# Designing a nanobody against adenosylcobinamide kinase/adenosylcobinamide-phosphate guanylyltransferase

Target, from this bifunctional Eubacteriales enzyme: MVLVTGPFCSGKKTFVREWKGWTQEQLAKHAVWDVQKLAEQAQDLEALCRELSEHDVIIITETGAGVVPIDARERHAREQAGRLGCLLAAKASCVVRVYCGIPTVIKGELE

Starting nanobody (both chains are numbered sequentially, without antibody numbering): DVQLVESGGGLVQPGGSLRLSCAASESDLMAGPMAWYRQGPGEQRELVAVIGKKGVTIYADSVKGRFTISRDNAKNMVYLLMSNLRPEDTAVYYCNRYLGEPWGQGTQVTVSS

This is the structural model for those sequences.
Amino acid sequence: MVLVTGPFCSGKKTFVREWKGWTQEQLAKHAVWDVQKLAEQAQDLEALCRELSEHDVIIITETGAGVVPIDARERHAREQAGRLGCLLAAKASCVVRVYCGIPTVIKGELE
Amino acid sequence: DVQLVESGGGLVQPGGSLRLSCAASESDLMAGPMAWYRQGPGEQRELVAVIGKKGVTIYADSVKGRFTISRDNAKNMVYLLMSNLRPEDTAVYYCNRYLGEPWGQGTQVTVSS
Repeated sequence: MVLVTGPFCSGKKTFVREWKGWTQEQLAKHAVWDVQKLAEQAQDLEALCRELSEHDVIIITETGAGVVPIDARERHAREQAGRLGCLLAAKASCVVRVYCGIPTVIKGELE
Repeated sequence: DVQLVESGGGLVQPGGSLRLSCAASESDLMAGPMAWYRQGPGEQRELVAVIGKKGVTIYADSVKGRFTISRDNAKNMVYLLMSNLRPEDTAVYYCNRYLGEPWGQGTQVTVSS
């Protein structure tokens, strides 16, 4: 499984489609994106990580930058997203960070 | 053409129950996480529940303990069992792949005494 990470609107889905030569339908079949939103509501992040790892490509948006939120729900969401990202990165054979449309391999090798 | 069709909505009294069904025309539509969404009058569409292909479930806080999402991969069906319904659950309910498009027409649920 390959984990693709990066800020909101960094071009992550576009990178995956161009890298794999996938149509939108193939992307929907083989990848899952915006998984940080699932982490907020999840009771068992390890089970969620195992469920998501059935996909060839997982796309997560980075949410941990900047000032720590005062609101407890926003802090919880940020913490859960970060924990899921770490679990996914540990299982991934390759991690790619996309920033301003530019992919950088930070773990493994991109095939 | 591939599609997802919602059904099972209706008028119910507060405290009542309904079971929504979602039929996928092909198994590929259910290759990953499936979700129920809802949109109340004048509101944005919101996520209600998600179920992964292996059965991991996630619920919005507003429905935890009252709603149960399930799926039958052999029949290409997704279900939402709604219990202890409240007036604020009144909405059009939509089934889709998690973050999928396009949207079907949905099924109306109205909770009123």

All structures and binding outcomes here are computed predictions, not assay results.

## 1. Y59F

Y59F is predicted to be neutral. Either ring at this CDR2 position only grazes target Q41, so the hydroxyl appears dispensable. Binder R97 also loses its salt bridge to target E25 without evident cost. The starting design remains the current lead.

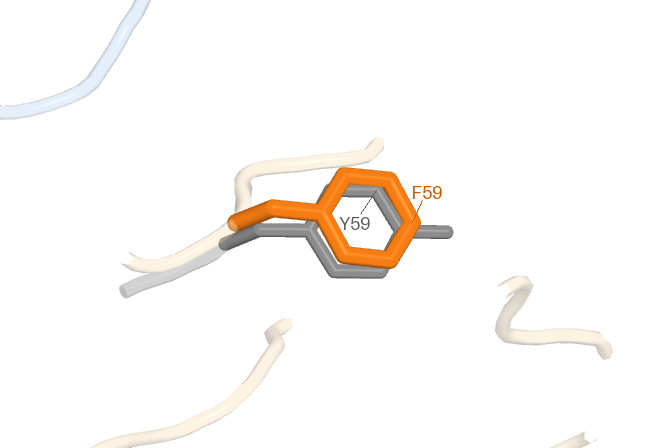
Y59F, with the old side chain gray and the new one orange; target residues, blue in close-ups, are too distant to appear here. Dashes in these pictures mark polar contacts in a single prediction; some don't hold up in repeat predictions, and the text doesn't count them.

## 2. D28Y + V50A + L99S

D28Y + V50A + L99S leaves predicted binding about level and is not kept. In CDR1, Y28 trades a salt bridge with target K29 for packing against E25, A28 and K29. The smaller A50 nearly loses target L38, while S99 keeps target D34 but releases W33. Gains and losses may cancel.

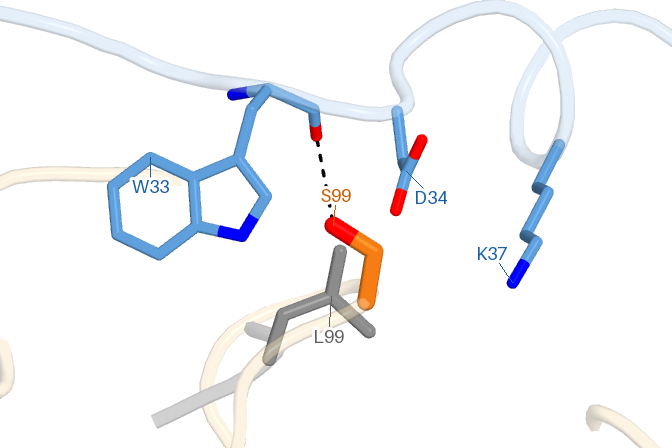
L99S beside target W33, D34 and K37.

## 3. G32L + G55Q + V56R

G32L + G55Q + V56R underperforms badly in silico, yielding no reliable complex. Previously, the two glycines skimmed target H55 and E51, respectively, and V56 rested against target A47 and E51. All three swaps add bulk, so crowding is plausible, but no single one can be blamed.

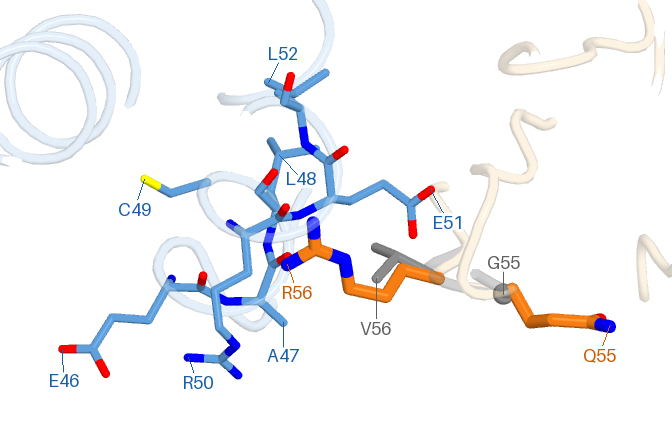
G55Q and V56R overlaid on the earlier pose, near target A47, L48 and E51.

## 4. G52I + K53N

G52I + K53N brings a large predicted gain and becomes the current lead. Where glycine hardly reached target E51, I52 lies against both L48 and E51. N53 retains the backbone hydrogen bond to E51 and adds a bond to target E54. Covering a greasy patch on this helix plausibly helps, though the two swaps' contributions cannot be separated.

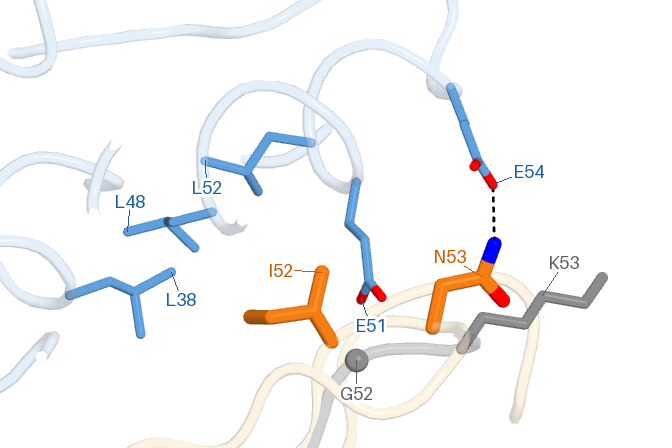
G52I and K53N facing target L48, E51, L52 and E54.

## 5. G55S

G55S is predicted to improve binding and joins the current lead. Serine preserves glycine's backbone hydrogen bond to target E51 and adds one through its side chain, while binder I52 now reaches target L52. A small hydroxyl donor seems well suited to the nearby carboxylate.

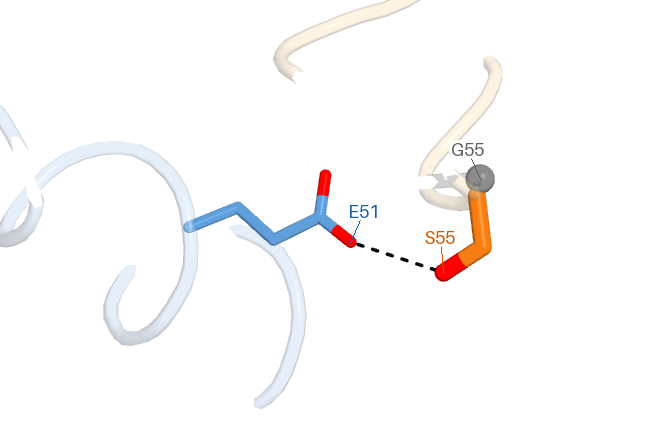
G55S next to target E51.

## 6. I52F

I52F is predicted to be deleterious and is set aside. Phenylalanine touches the same target residues as isoleucine, L48, E51 and L52, but neighboring binder N53 loses its hydrogen bonds and packing with E51. The larger ring may shift the loop in this sequence context.

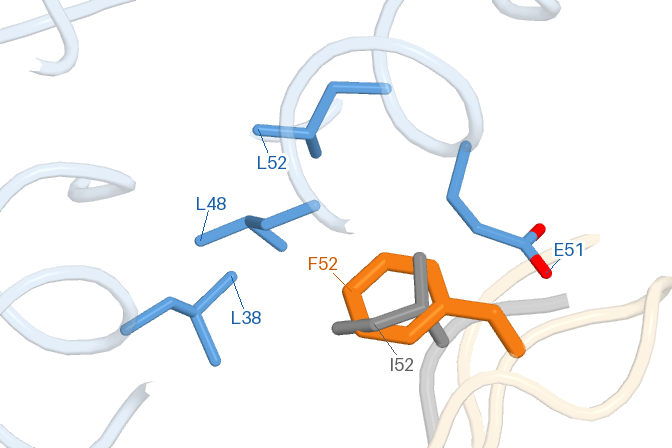
I52F among target L38, L48, E51 and L52.

## 7. V56I + I58T

V56I + I58T produces a large predicted loss. I56 keeps valine's packing partners, but the backbone bonds from binder positions 55 and 56 to target E51 disappear. The shorter, polar T58 holds target Q41 and A42 while giving up L38 and L48. Uncovering these leucines could be costly, although neither swap is isolated.

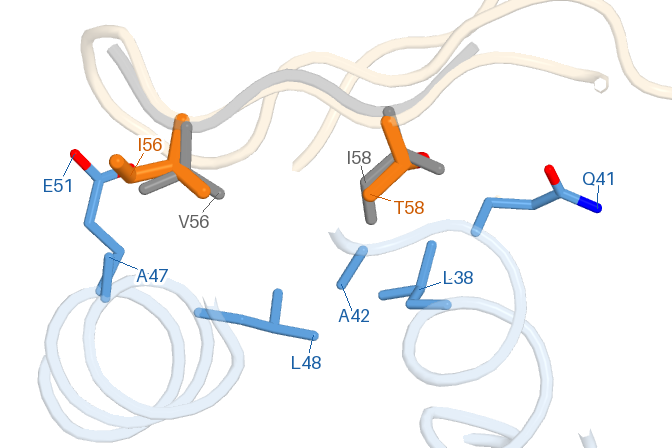
V56I and I58T with target L38, Q41, A42, A47, L48 and E51.

## 8. G100K

G100K is predicted to be harmless, but offers no advance and is not adopted. Glycine at this CDR3 position has no stable partner, whereas lysine hydrogen-bonds to the backbone of target A28 and A31 and leans against A28 and W33. Binder A31 meanwhile leaves target K29. New contacts alone do not guarantee a better prediction.

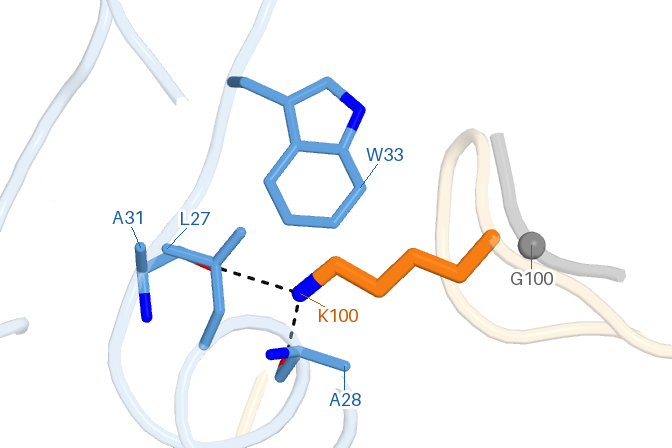
G100K near target A28, A31 and W33.

## 9. P33T + I58L + L99R

P33T + I58L + L99R is predicted to impair binding severely, and no dependable pose emerges. In the current lead, P33 meets target V32, L99 meets target D34, and I58 spans target L38, Q41, A42 and L48. Losing proline's rigidity, moving isoleucine's branch or adding a charge could each contribute.

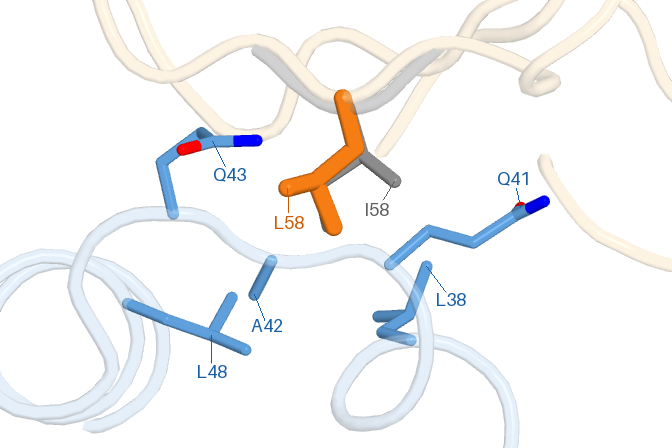
I58L overlaid on the earlier pose, among target L38, Q41, A42 and L48.

## 10. I58M

With I58M alone, the variant underperforms sharply in silico. Methionine still reaches target L38, Q41 and A42 but misses L48. Hydrophobicity therefore seems insufficient here: isoleucine's compact, branched shape probably fits between the two leucines better than a flexible chain.

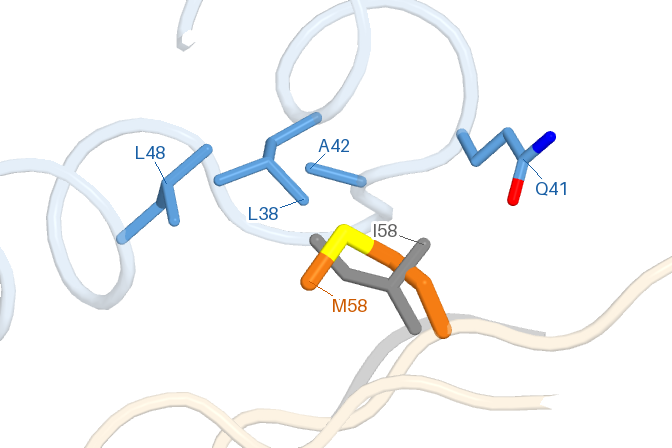
I58M with target L38, Q41, A42 and L48.

## 11. I52W

I52W is predicted to be very harmful, leaving no credible bound model. Isoleucine sits against target L48, E51 and L52, and tryptophan's double ring probably exceeds the room available there.

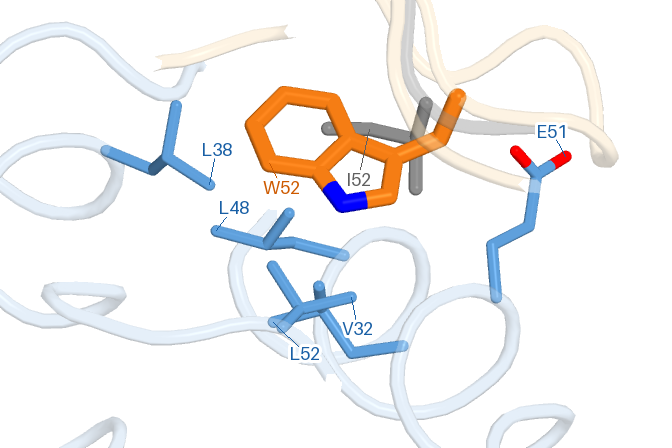
I52W overlaid on the earlier pose, near target L38, L48, E51 and L52.

## 12. I52F + L99G + G100K

I52F + L99G + G100K outperforms the current lead in silico and replaces it. F52 retains target L48, E51 and L52. G99 gives up target D34 and only brushes W33, while K100 again bonds to the backbone of target A28 and A31.

Separately, I52F was a predicted loss and G100K was neutral. Glycine might let CDR3 settle so that both are better accommodated, but L99G is never tested alone, and the contacts do not explain the gain.

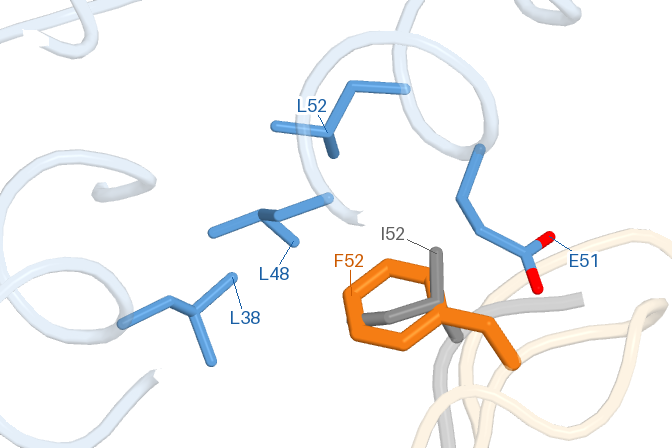
I52F beside target L38, L48, E51 and L52.

## 13. F52T + N53S

A steep predicted loss follows F52T + N53S. Both new residues hydrogen-bond to target E51, but T52 abandons the ring's contacts with target L48 and L52, and binder S55 loses its backbone bond to E51. Extra polar bonds apparently cannot replace the hydrophobic cover.

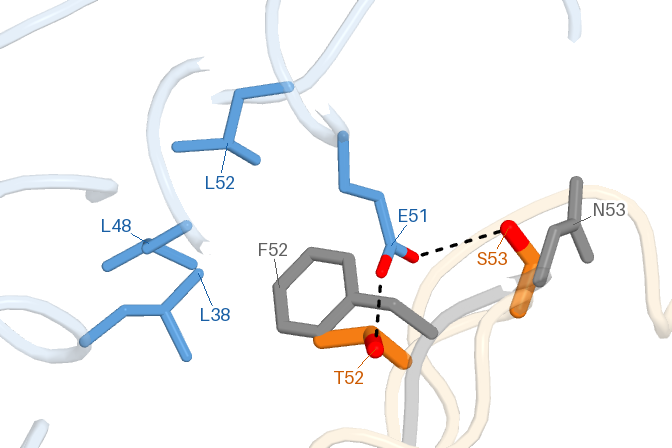
F52T and N53S facing target L48, E51 and L52.

## 14. V56Y + R97I

V56Y + R97I underperforms in silico. Y56 keeps valine's contacts and extends to target L48 and the backbone of Q43 and D44, although binder S55 loses its backbone bond to target E51. In CDR3, I97 cannot form arginine's salt bridge with target E25 and scarcely reaches A28. Either change could outweigh the added contacts.

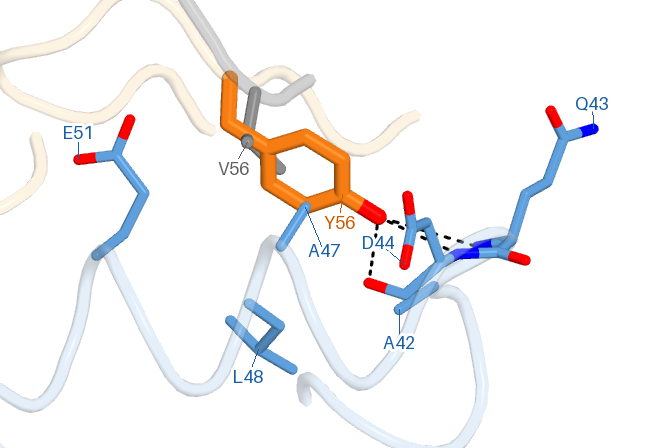
V56Y near target Q43, D44, A47, L48 and E51.

## 15. Y98N

Y98N is predicted to be strongly deleterious. In CDR3, tyrosine bonds to the backbone of target D34 and covers L38. Asparagine instead engages target V32 and W33, and binder S55 and V56 lose their backbone bonds to target E51. The ring may help position the whole nanobody.

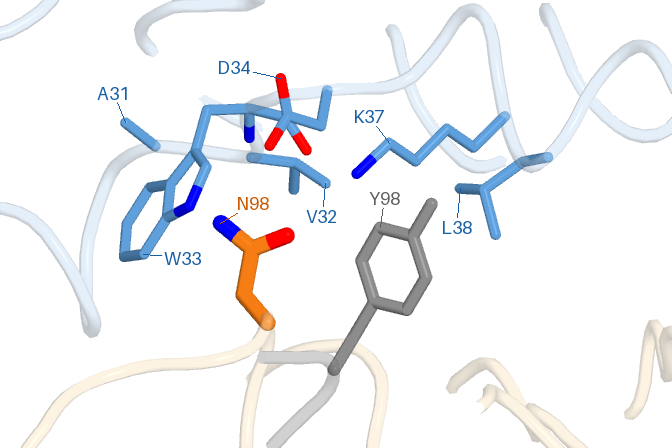
Y98N with target V32, W33, D34 and L38.

## 16. V56T + R97L

V56T + R97L is a predicted loss. T56 adds a hydrogen bond to target E51 but releases A47, and L97 forfeits the salt bridge with target E25. Binder K100 also loses its bonds to the backbone of target A28 and A31, suggesting that CDR3 loosens, though neither swap is isolated.

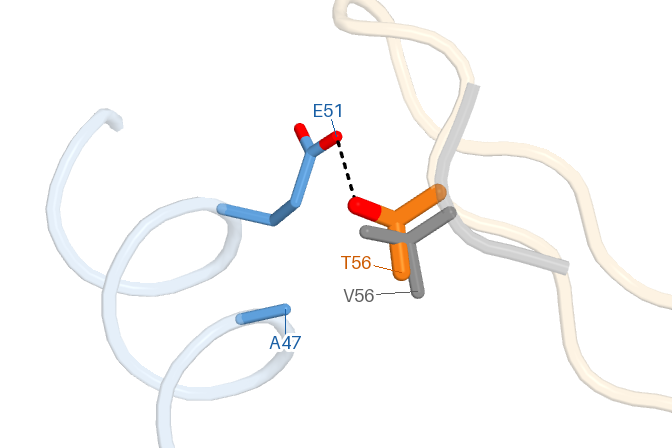
V56T beside target A47 and E51.

## 17. Y98R

Y98R is predicted to impair binding drastically, with no trustworthy pose. A flexible, charged arginine probably cannot reproduce tyrosine's pairing of a flat surface against target L38 with a hydroxyl directed at the D34 backbone.

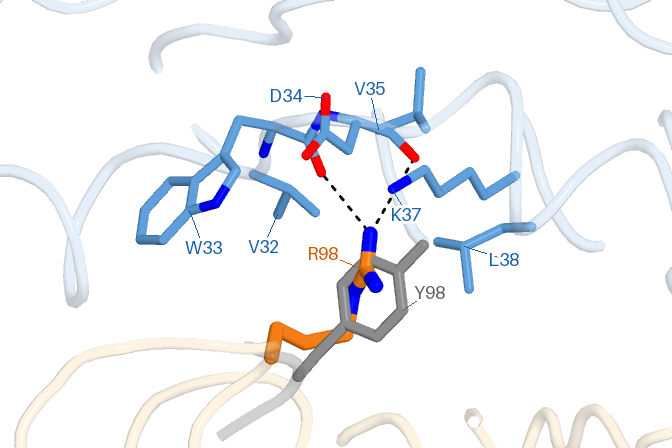
Y98R near target W33, D34, K37 and L38.

## 18. V50A + R97V

V50A + R97V gives a large predicted loss. A50 retreats from target L38, V97 has no lasting contact in place of the bridge to target E25, and binder K100 again loses its hydrogen bonds to the target backbone. V50A was tolerated in variant 2, which casts suspicion on R97V, but the surrounding sequence differed.

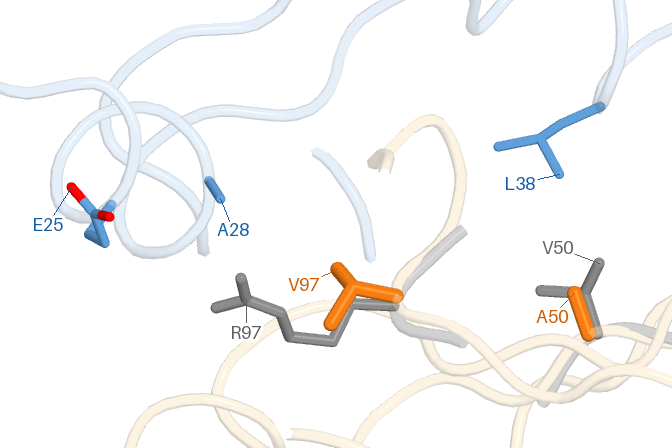
V50A and R97V with target E25, A28 and L38.

## 19. F52L + Y98D + K100R

F52L + Y98D + K100R underperforms heavily in silico and yields no convincing complex. The swaps alter the residues covering target L48 and L52, covering L38, and bonding to the A28 and A31 backbone, respectively. Given the other results at position 98, losing tyrosine may be explanation enough, leaving the other swaps unresolved.

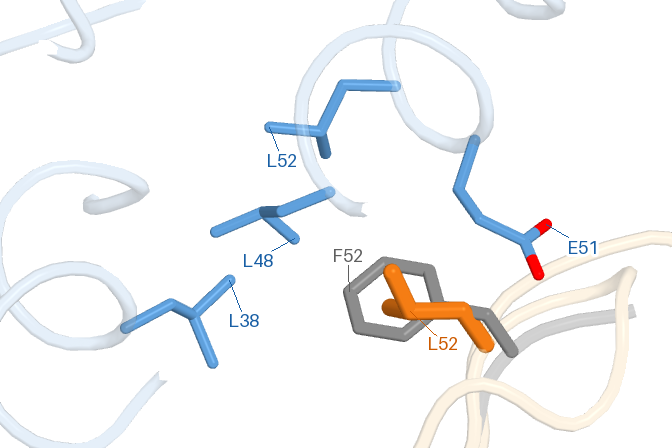
F52L overlaid on the earlier pose, among target L38, L48, E51 and L52.

## What the predictions favor

The best design is variant 12, which carries G52F + K53N + G55S + L99G + G100K relative to the start. It far outperforms the starting nanobody in silico, with a confidently modelled interface.

Final sequence: DVQLVESGGGLVQPGGSLRLSCAASESDLMAGPMAWYRQGPGEQRELVAVIFNKSVTIYADSVKGRFTISRDNAKNMVYLLMSNLRPEDTAVYYCNRYGKEPWGQGTQVTVSS

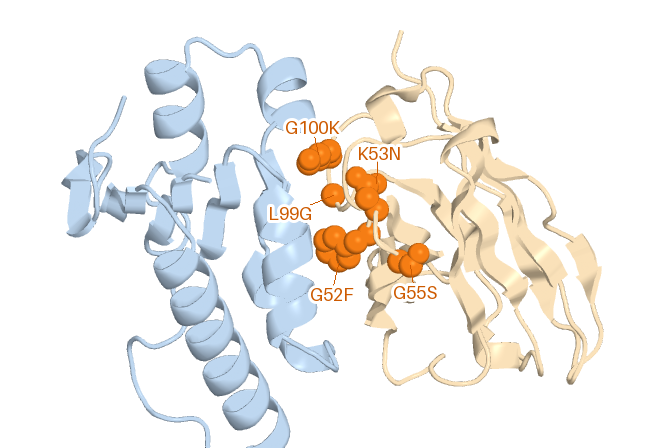
The final complex, with the target pale blue, the nanobody pale orange and the changed side chains as orange spheres.

The predictions favor well-fitted hydrophobic cover for target L38, L48 and L52. Binder position 58 does best with branched isoleucine, and position 98 with tyrosine, which covers L38 alongside binder V50 and bonds to the target D34 backbone. Position 52 suits isoleucine, or phenylalanine when accompanied by G99 and K100.

Beside this patch, target E51 takes backbone hydrogen bonds from binder K54, S55 and V56, with a small serine favored at 55. Salt bridges link binder D28, K54 and R97 to target K29, E54 and E25, respectively. Keeping V56 and R97 looks prudent, though neither is swapped alone and the R97 bridge comes and goes.

The predictions argue against tryptophan at 52, methionine at 58, asparagine or arginine at 98, and trading contact with the target's leucines for extra hydrogen bonds.